Editing an antibody Fv against a Methylibium OmpA family protein

The starting design is an antibody Fv with a heavy chain (HC) and a light chain (LC), and it has no reliably predicted position on its target. That target is a proteobacterial sortase system OmpA family protein from an unclassified Methylibium, possibly just one domain of it.

Target sequence: MVKGVAAGKKAVISGYHDATGDPDKNVELAKQRALAVRDALKAAGVAEDKIELKKPEQLNAGDAAEARRVEVKLE

Starting design: VH: QVKLQQSGAEFVKAGASVKLSCKTSGYIFTDLSIHWVKQSPGQGLEWIGEIFPLNSFTNYNQKFKGKATLTVDKSSSTAYMHLNSLTSEDSAVYYCTSIRNGKDSWGQGTTVTVSS VL: DIELTQSPLSLPVSLGDQASISCTSSQSLLDSSGYSYLHWYLQKPGQSPKLLIYTASNRASGVPDRFSGSGSGTDFTLKISRVEAADLGIYFCSQDLFWPQTFGGGTKLEIK

Computed backbone of the complex, before any changes:
Amino acid sequence: MVKGVAAGKKAVISGYHDATGDPDKNVELAKQRALAVRDALKAAGVAEDKIELKKPEQLNAGDAAEARRVEVKLE
Amino acid sequence: QVKLQQSGAEFVKAGASVKLSCKTSGYIFTDLSIHWVKQSPGQGLEWIGEIFPLNSFTNYNQKFKGKATLTVDKSSSTAYMHLNSLTSEDSAVYYCTSIRNGKDSWGQGTTVTVSS
Amino acid sequence: DIELTQSPLSLPVSLGDQASISCTSSQSLLDSSGYSYLHWYLQKPGQSPKLLIYTASNRASGVPDRFSGSGSGTDFTLKISRVEAADLGIYFCSQDLFWPQTFGGGTKLEIK
């Protein structure tokens, strides 16, 4: 991840949430998980202007642990 | 009914600071982030940032880092925005907002006028 | 930052006319589920902005059905089928798929 940013790529952070519970609360929790990953990338030396945060998305129900994750992609 | 009540107009000199407030009611304060938006003369709208009241995490537009500081007081369900080192470019109407399930709530706005 | 370009900047109409406002995004606003995170607001004179349309085409609560939104990805349109005096004000689009949220420059709807 950090090596990809050093090569000029951006880290694109996407949070996810499941379909259960209060949708508004779920989006806020997913935002907080994504922000925690952003902070970890900053602590690892990634410049903030190389980090792009995206609005959390709902995954289909099936595995709640899988749906409550954060993906990081190099673009 | 969700309500965001903002503090009154500010007339301040360049170089000063101001602290704007946004008191919420009608929902659980820690459930949703509070956003702040600047509306400049000529109608430009700019997102300043958001704060998550549960843990005070903030997410700022890079343009406003160093200018704006967002805080909350959970005991009074109130969000605050501190603007420092004011210039004429900071003269604007400032809104707080909260969004819930296809509905948004905006405060009435606070006008800040910065004189030289 | 995502740029949103609105046109026209000013839209004079007669009461009862149809009005059409466009918003173009510098990047796609589609998520993986097919939602486009483009929203429309109306700010009437002396008031705060009010949400009209969320996620491209969904009317917010209490918004008359003469308001409709369309489009996906990068190109979006707000239509008002029969303009009333209460519709006067500044319309702006916004996106919240990417941080920071951004707004279009606004379209002033005014009666001739």

All structures here, and all gains, losses and ties, are computational estimates, not measurements. Numbering runs sequentially along each chain and follows no antibody scheme. Binder residues carry HC or LC, and unprefixed residues belong to the target. Each candidate is built from and compared with the baseline, the best design so far.

1. Is the HC L32I candidate predicted to bind more strongly or more weakly than the baseline? Neither, it is about on par. This CDR-H1 edit keeps the side chain hydrophobic and moves its branch closer to the backbone. Neither version can be placed reliably on the target, so there are no contacts to compare, and the baseline stays.

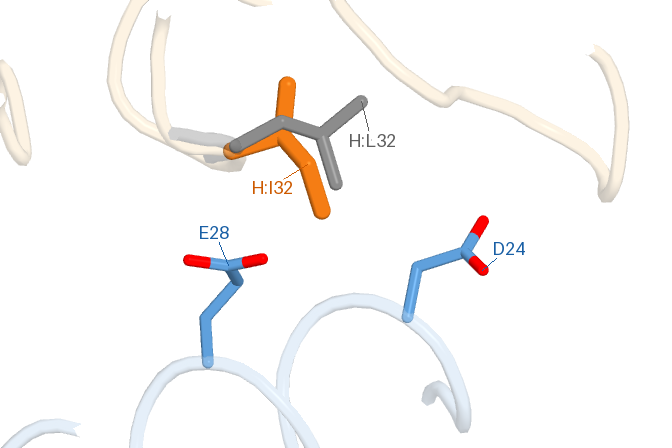
HC L32I is shown with target D24 and E28, with the old side chain in gray, the new one in orange and target residues in blue. Here and below, any dashes link polar atoms that lie close in one sampled model; the text counts only contacts that most of the models share.

2. Suppose HC F52I + LC S32A + LC F98Y are introduced: what happens to predicted binding? Probably little changes. CDR-H2 loses an aromatic ring, CDR-L1 loses a hydroxyl and CDR-L3 gains one. The Fv's placement remains uncertain, so contacts cannot explain the tie, and the edits are set aside.

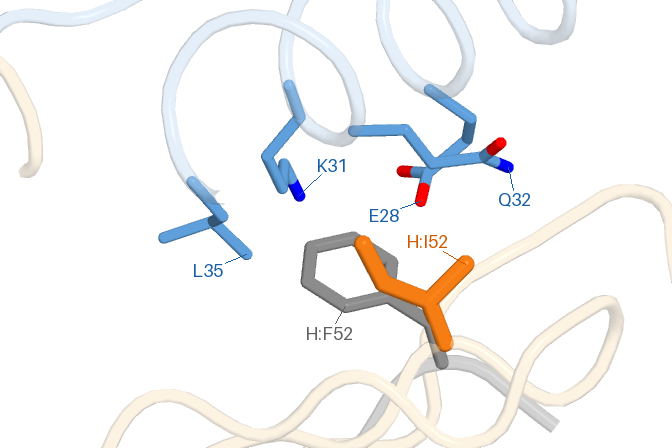
HC F52I is shown with target E28, K31, Q32 and L35.

3. Is the LC W99M candidate worth synthesizing for tighter binding? Likely yes, as it is predicted to bind better. The Fv now takes a defined position, with LC M99 in CDR-L3 resting against helix residue K31 and strand residue L53. Its backbone also hydrogen bonds to that of L53. Slim, flexible methionine may fit between helix and strand more easily than rigid tryptophan, letting the backbones meet. This candidate becomes the baseline.

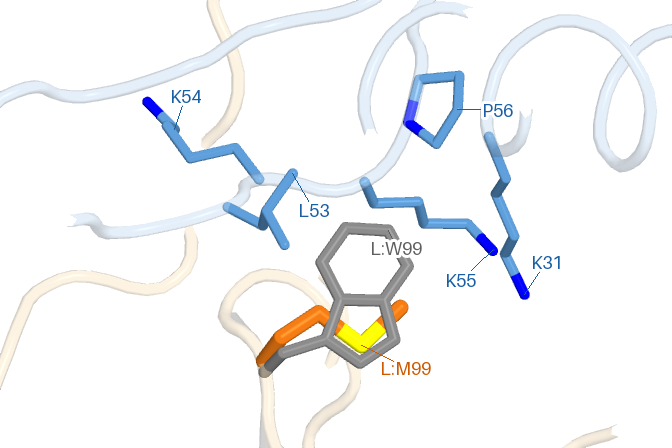
LC W99M is shown with target K31, L53, K54, K55 and P56.

4. Is HC I99H + HC R100L + LC S32Y expected to give a stronger or weaker binder than the baseline? Weaker. In the baseline, HC I99 and HC R100 of CDR-H3 only graze D24, while LC S32 of CDR-L1 hydrogen bonds to E57 through both backbone and side chain. The candidate loses its defined placement. Tyrosine may be too large to take over serine's role, and removing a positive charge near acidic D24 may also hurt, but these effects cannot be separated. The edits are dropped.

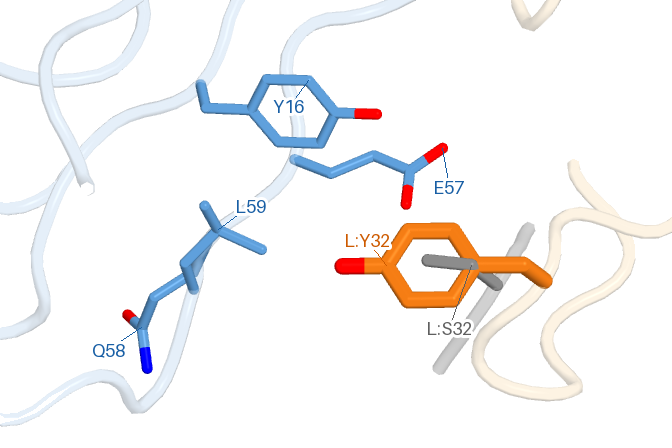
LC S32Y is shown with target Y16, E57, Q58 and L59.

5. Suppose the binder receives HC S33R + HC N59Y + LC D31E: how does its modelled binding respond? It probably weakens. Beforehand, HC S33 hydrogen bonds to E28, HC N59 lies against L35 and hydrogen bonds to R38, and LC D31 touches E57 despite their shared negative charge. Afterwards, the Fv has no dependable position. Every replacement is larger, so crowding of these close contacts is a plausible cause, though no single edit can be blamed. The baseline stands.

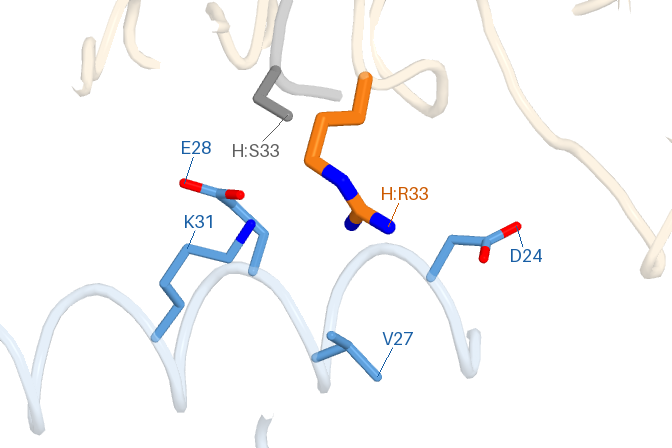
HC S33R is shown with target D24, V27, E28 and K31.

6. If tighter binding is the goal, is LC S33N + LC F98L worth making? Likely yes, since predicted binding improves. LC S33 only brushes E57, whereas LC N33 hydrogen bonds to the backbone of Q58, perhaps because its amide reaches farther toward that loop. LC L98 lies against E52 and K54, as the phenylalanine does. Elsewhere, HC L32 gains packing with E28, HC S33 adds a backbone hydrogen bond to E28, and HC R100 settles against D24, while LC M99 leaves K31. The whole Fv may be seated a little differently. The edits share the credit and enter the baseline together.

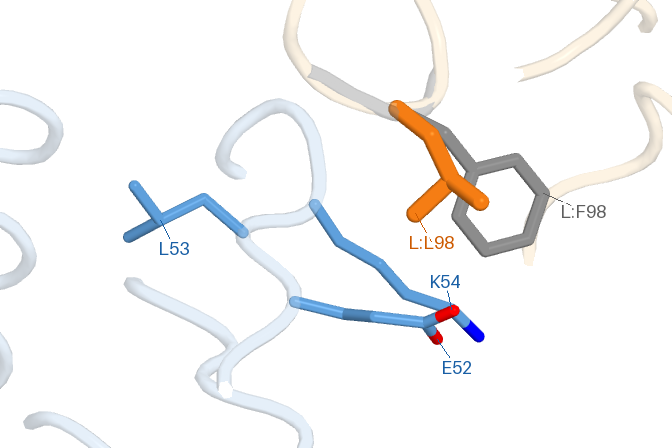
LC F98L is shown with target E52, L53 and K54.

7. Does LC L97R make a stronger or weaker predicted binder? Neither, it roughly matches the baseline. This CDR-L3 position keeps its hydrogen bond between backbones with K55, and the arginine adds a salt bridge to E57. It also presses against positively charged K54, and HC F57 loses its contact with Q32. These costs may cancel the new attraction. The edit is not kept.

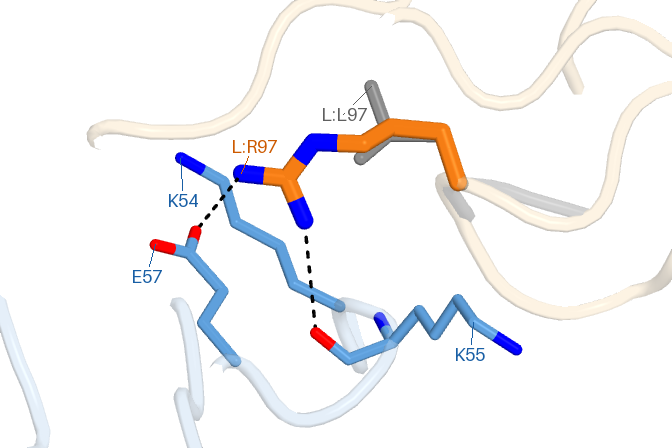
LC L97R is shown with target K54, K55 and E57.

8. Suppose HC N101R is introduced alone: what happens to computed binding? Probably little change at all. With either residue, this CDR-H3 position hydrogen bonds to D24 through its backbone. The new side chain finds no partner, which may explain why its charge adds so little. The baseline is unchanged.

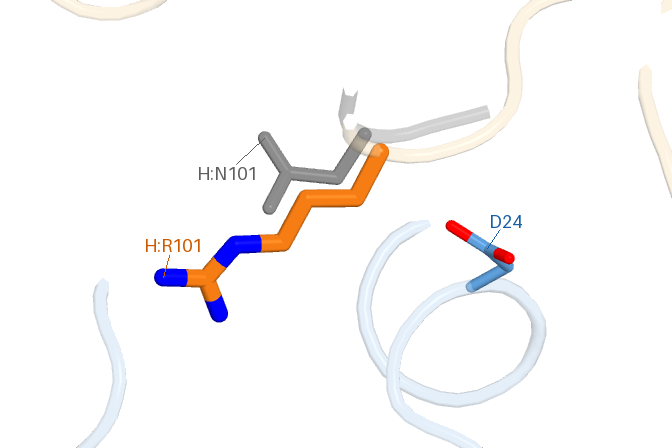
HC N101R is shown with target D24.

9. Is HC E50Q + HC F52R + LC M99F worth synthesizing for a tighter binder? No, it is predicted to bind far worse. In the baseline's CDR-H2, HC E50 forms a salt bridge with K31, although it lies near acidic E28, and HC F52 spreads across E28, K31, Q32 and L35 on the helix. LC M99 holds L53 by packing and a backbone hydrogen bond. The candidate cannot be placed with confidence. Removing an acid and adding arginine near K31 may turn attraction into repulsion, and a rigid ring at LC 99 may fit poorly. Their separate effects are unknown, and all are discarded.

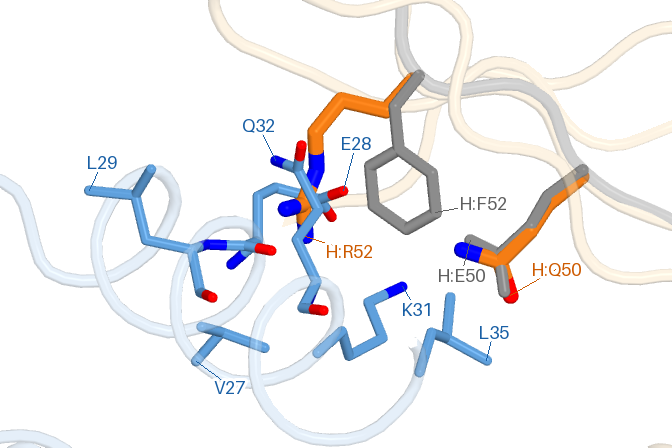
HC F52R + HC E50Q are overlaid on the baseline's pose, with target V27, E28, L29, K31, Q32 and L35.

10. Is the HC L32N + HC N101R candidate modelled as stronger or weaker than the baseline? Weaker. HC L32 rests against E28, but the polar asparagine only skims D24 and E28. HC R101 keeps the backbone bond to D24 and adds a salt bridge with D22. Because HC N101R alone is neutral on this same baseline, the lost packing at HC 32 is the likelier cause, and the new salt bridge apparently cannot make up for it. The baseline holds.

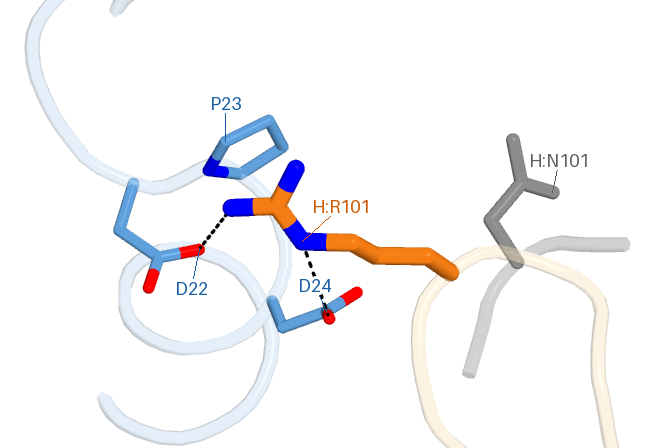
HC N101R is shown with target D22, P23 and D24.

11. Suppose HC F57L + LC Y37D + LC L97R go in together: what becomes of predicted binding? It likely improves. In CDR-H2, HC L57 keeps the phenylalanine's contact with Q32 and also reaches L35. In CDR-L1, LC D37 replaces tyrosine's packing against K55 with a salt bridge. LC R97 retains the backbone pairing with K55, adds a further hydrogen bond to that backbone, and lies against E57 in a salt bridge. The new charges thus complement both K55 and E57 in the target loop. Since LC L97R alone is neutral, the gain seems to need at least one of its companions. All three edits join the baseline.

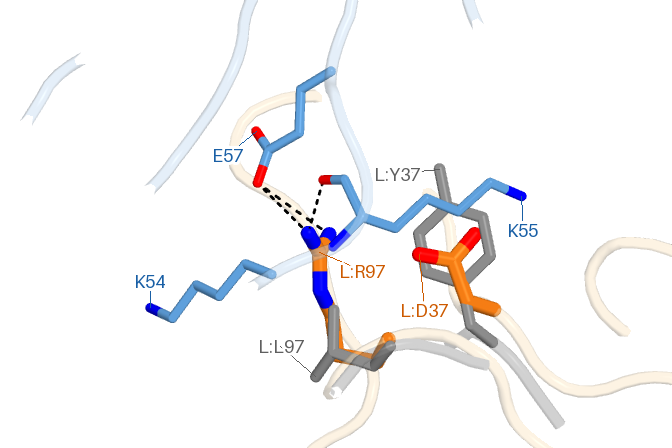
LC L97R + LC Y37D are shown with target K54, K55 and E57.

12. For tighter binding, does HC L57I + HC I99T + LC D37Y merit synthesis? No, it is expected to bind worse. HC I57 touches L35 but loses Q32, and HC 99 makes no consistent target contact with either residue. Restoring tyrosine at LC 37 trades the K55 salt bridge for packing. LC R97 also gives up its packing with E57 and moves against like-charged K54. Poorer charge matching is a reasonable explanation, although the HC edits may contribute. None is carried forward.

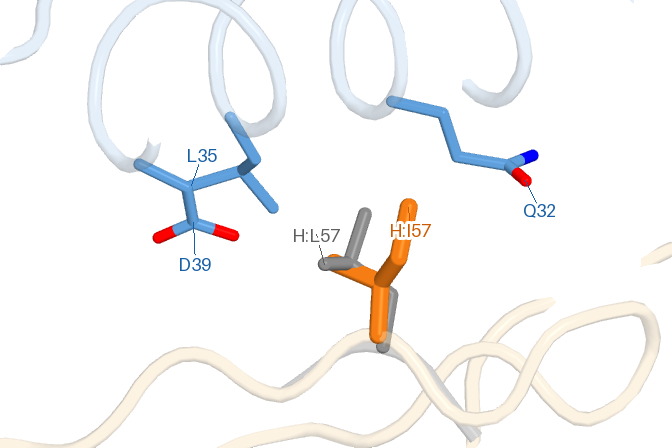
HC L57I is shown with target Q32, L35 and D39.

13. Is HC I28T + HC N101R + LC P100K predicted to bind more strongly or more weakly than the baseline? More strongly. Contacts at the edited positions do not explain why: HC 28 in CDR-H1 and LC 100 in CDR-L3 have no lasting contact before or after, and HC 101 keeps its backbone bond to D24. Elsewhere, LC M99 gains packing with K31 and L35, while framework residue HC K65 stops packing against E48. LC R97 nears K54 and loses both its E57 packing and its extra bond to K55. Replacing proline might let neighbouring LC M99 settle against the helix, but no candidate tests that alone. This becomes the baseline.

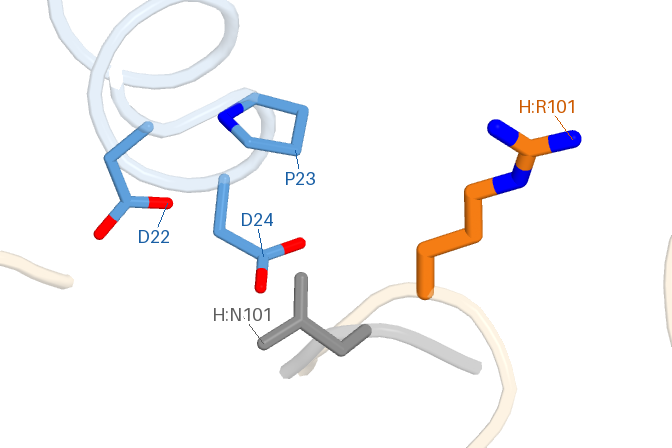
HC N101R is shown with target D22, P23 and D24.

14. Suppose LC N33H + LC D37T + LC R97D are introduced: what happens to modelled binding? It probably weakens. LC H33 preserves the hydrogen bond to the Q58 backbone. However, LC T37 loses the K55 salt bridge, and LC D97 loses both the E57 salt bridge and the backbone pairing with K55, leaving each in only faint contact with K55. This looser hold on the loop appears to outweigh a new salt bridge between HC R100 and D24. The baseline is retained.

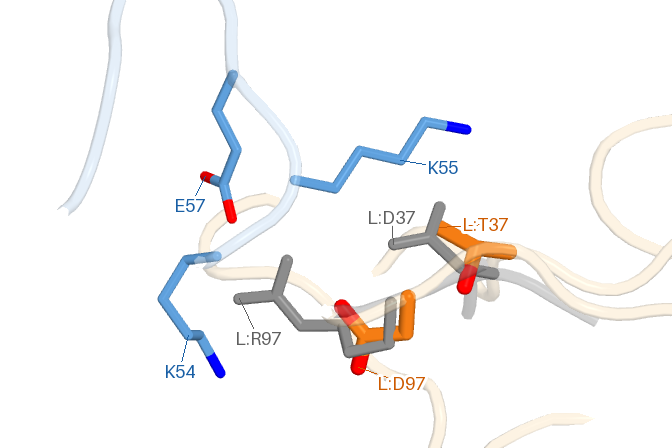
LC R97D + LC D37T are shown with target K54, K55 and E57.

15. Is HC L57I + LC R97Y + LC M99W worth making for tighter binding? No, its predicted binding is far worse. HC 57 shifts from Q32 to L35 and A36. LC W99 keeps methionine's packing partners, adds A34 and K55, and hydrogen bonds to the K54 backbone, while HC L32 and HC R100 gain interactions with D24. Yet LC Y97 loses the K55 backbone pairing and the E57 salt bridge, LC D31 leaves E57, and LC S32 loses its backbone bond to E57. The bulky rings may push the LC off this loop, though no edit is isolated. Richer contacts at one residue need not mean a better interface, and these edits are dropped.

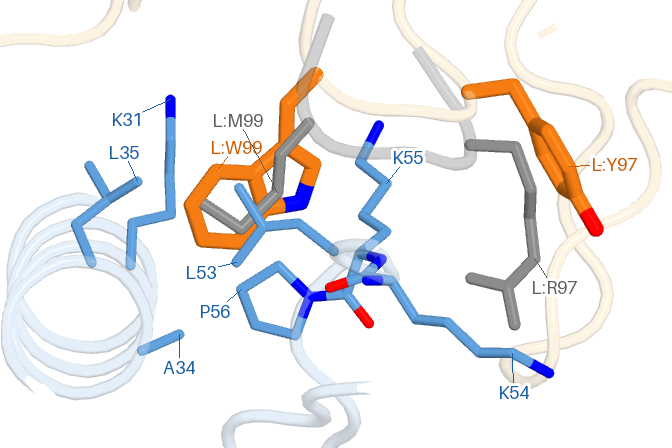
LC M99W + LC R97Y are shown with target K31, A34, L35, L53, K54, K55 and P56.

The best design overall is candidate 13, which carries HC I28T + HC F57L + HC N101R and LC S33N + LC Y37D + LC L97R + LC F98L + LC W99M + LC P100K. It is predicted to bind far better than the starting design, with moderate confidence in its modelled interface.

Final design: VH: QVKLQQSGAEFVKAGASVKLSCKTSGYTFTDLSIHWVKQSPGQGLEWIGEIFPLNSLTNYNQKFKGKATLTVDKSSSTAYMHLNSLTSEDSAVYYCTSIRRGKDSWGQGTTVTVSS VL: DIELTQSPLSLPVSLGDQASISCTSSQSLLDSNGYSDLHWYLQKPGQSPKLLIYTASNRASGVPDRFSGSGSGTDFTLKISRVEAADLGIYFCSQDRLMKQTFGGGTKLEIK

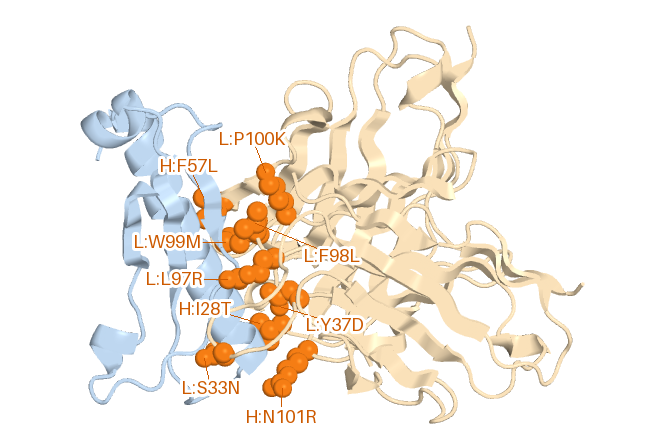
The final complex is shown with the target in pale blue, the binder in pale orange and side chains that differ from the start as orange spheres.

Along the target's strand and loop from E52 to Q58, the predictions favor flexible packing and matched charges. Methionine at LC 99 has the clearest support, as the only edit to help on its own. The favored combinations also place an acid at LC 37, which joins LC D96 in pairing with K55, and arginine at LC 97, which pairs with E57 while its backbone bonds to K55. Leucine at LC 98 covers the strand, and small polar residues at LC 32 and LC 33 hydrogen bond to the loop.

On the helix, the predictions favor keeping hydrophobic side chains at HC 32, HC 52 and HC 57, acids at HC 31 and HC 50 for K25 and K31, and compact hydrogen bonding residues at HC 33 and HC 59 for E28 and R38. Mostly on the evidence of grouped edits, they disfavor aromatic rings at LC 99, larger replacements at HC 33, HC 59 and LC 32, and loss of the charge partners for K31, K55 and E57.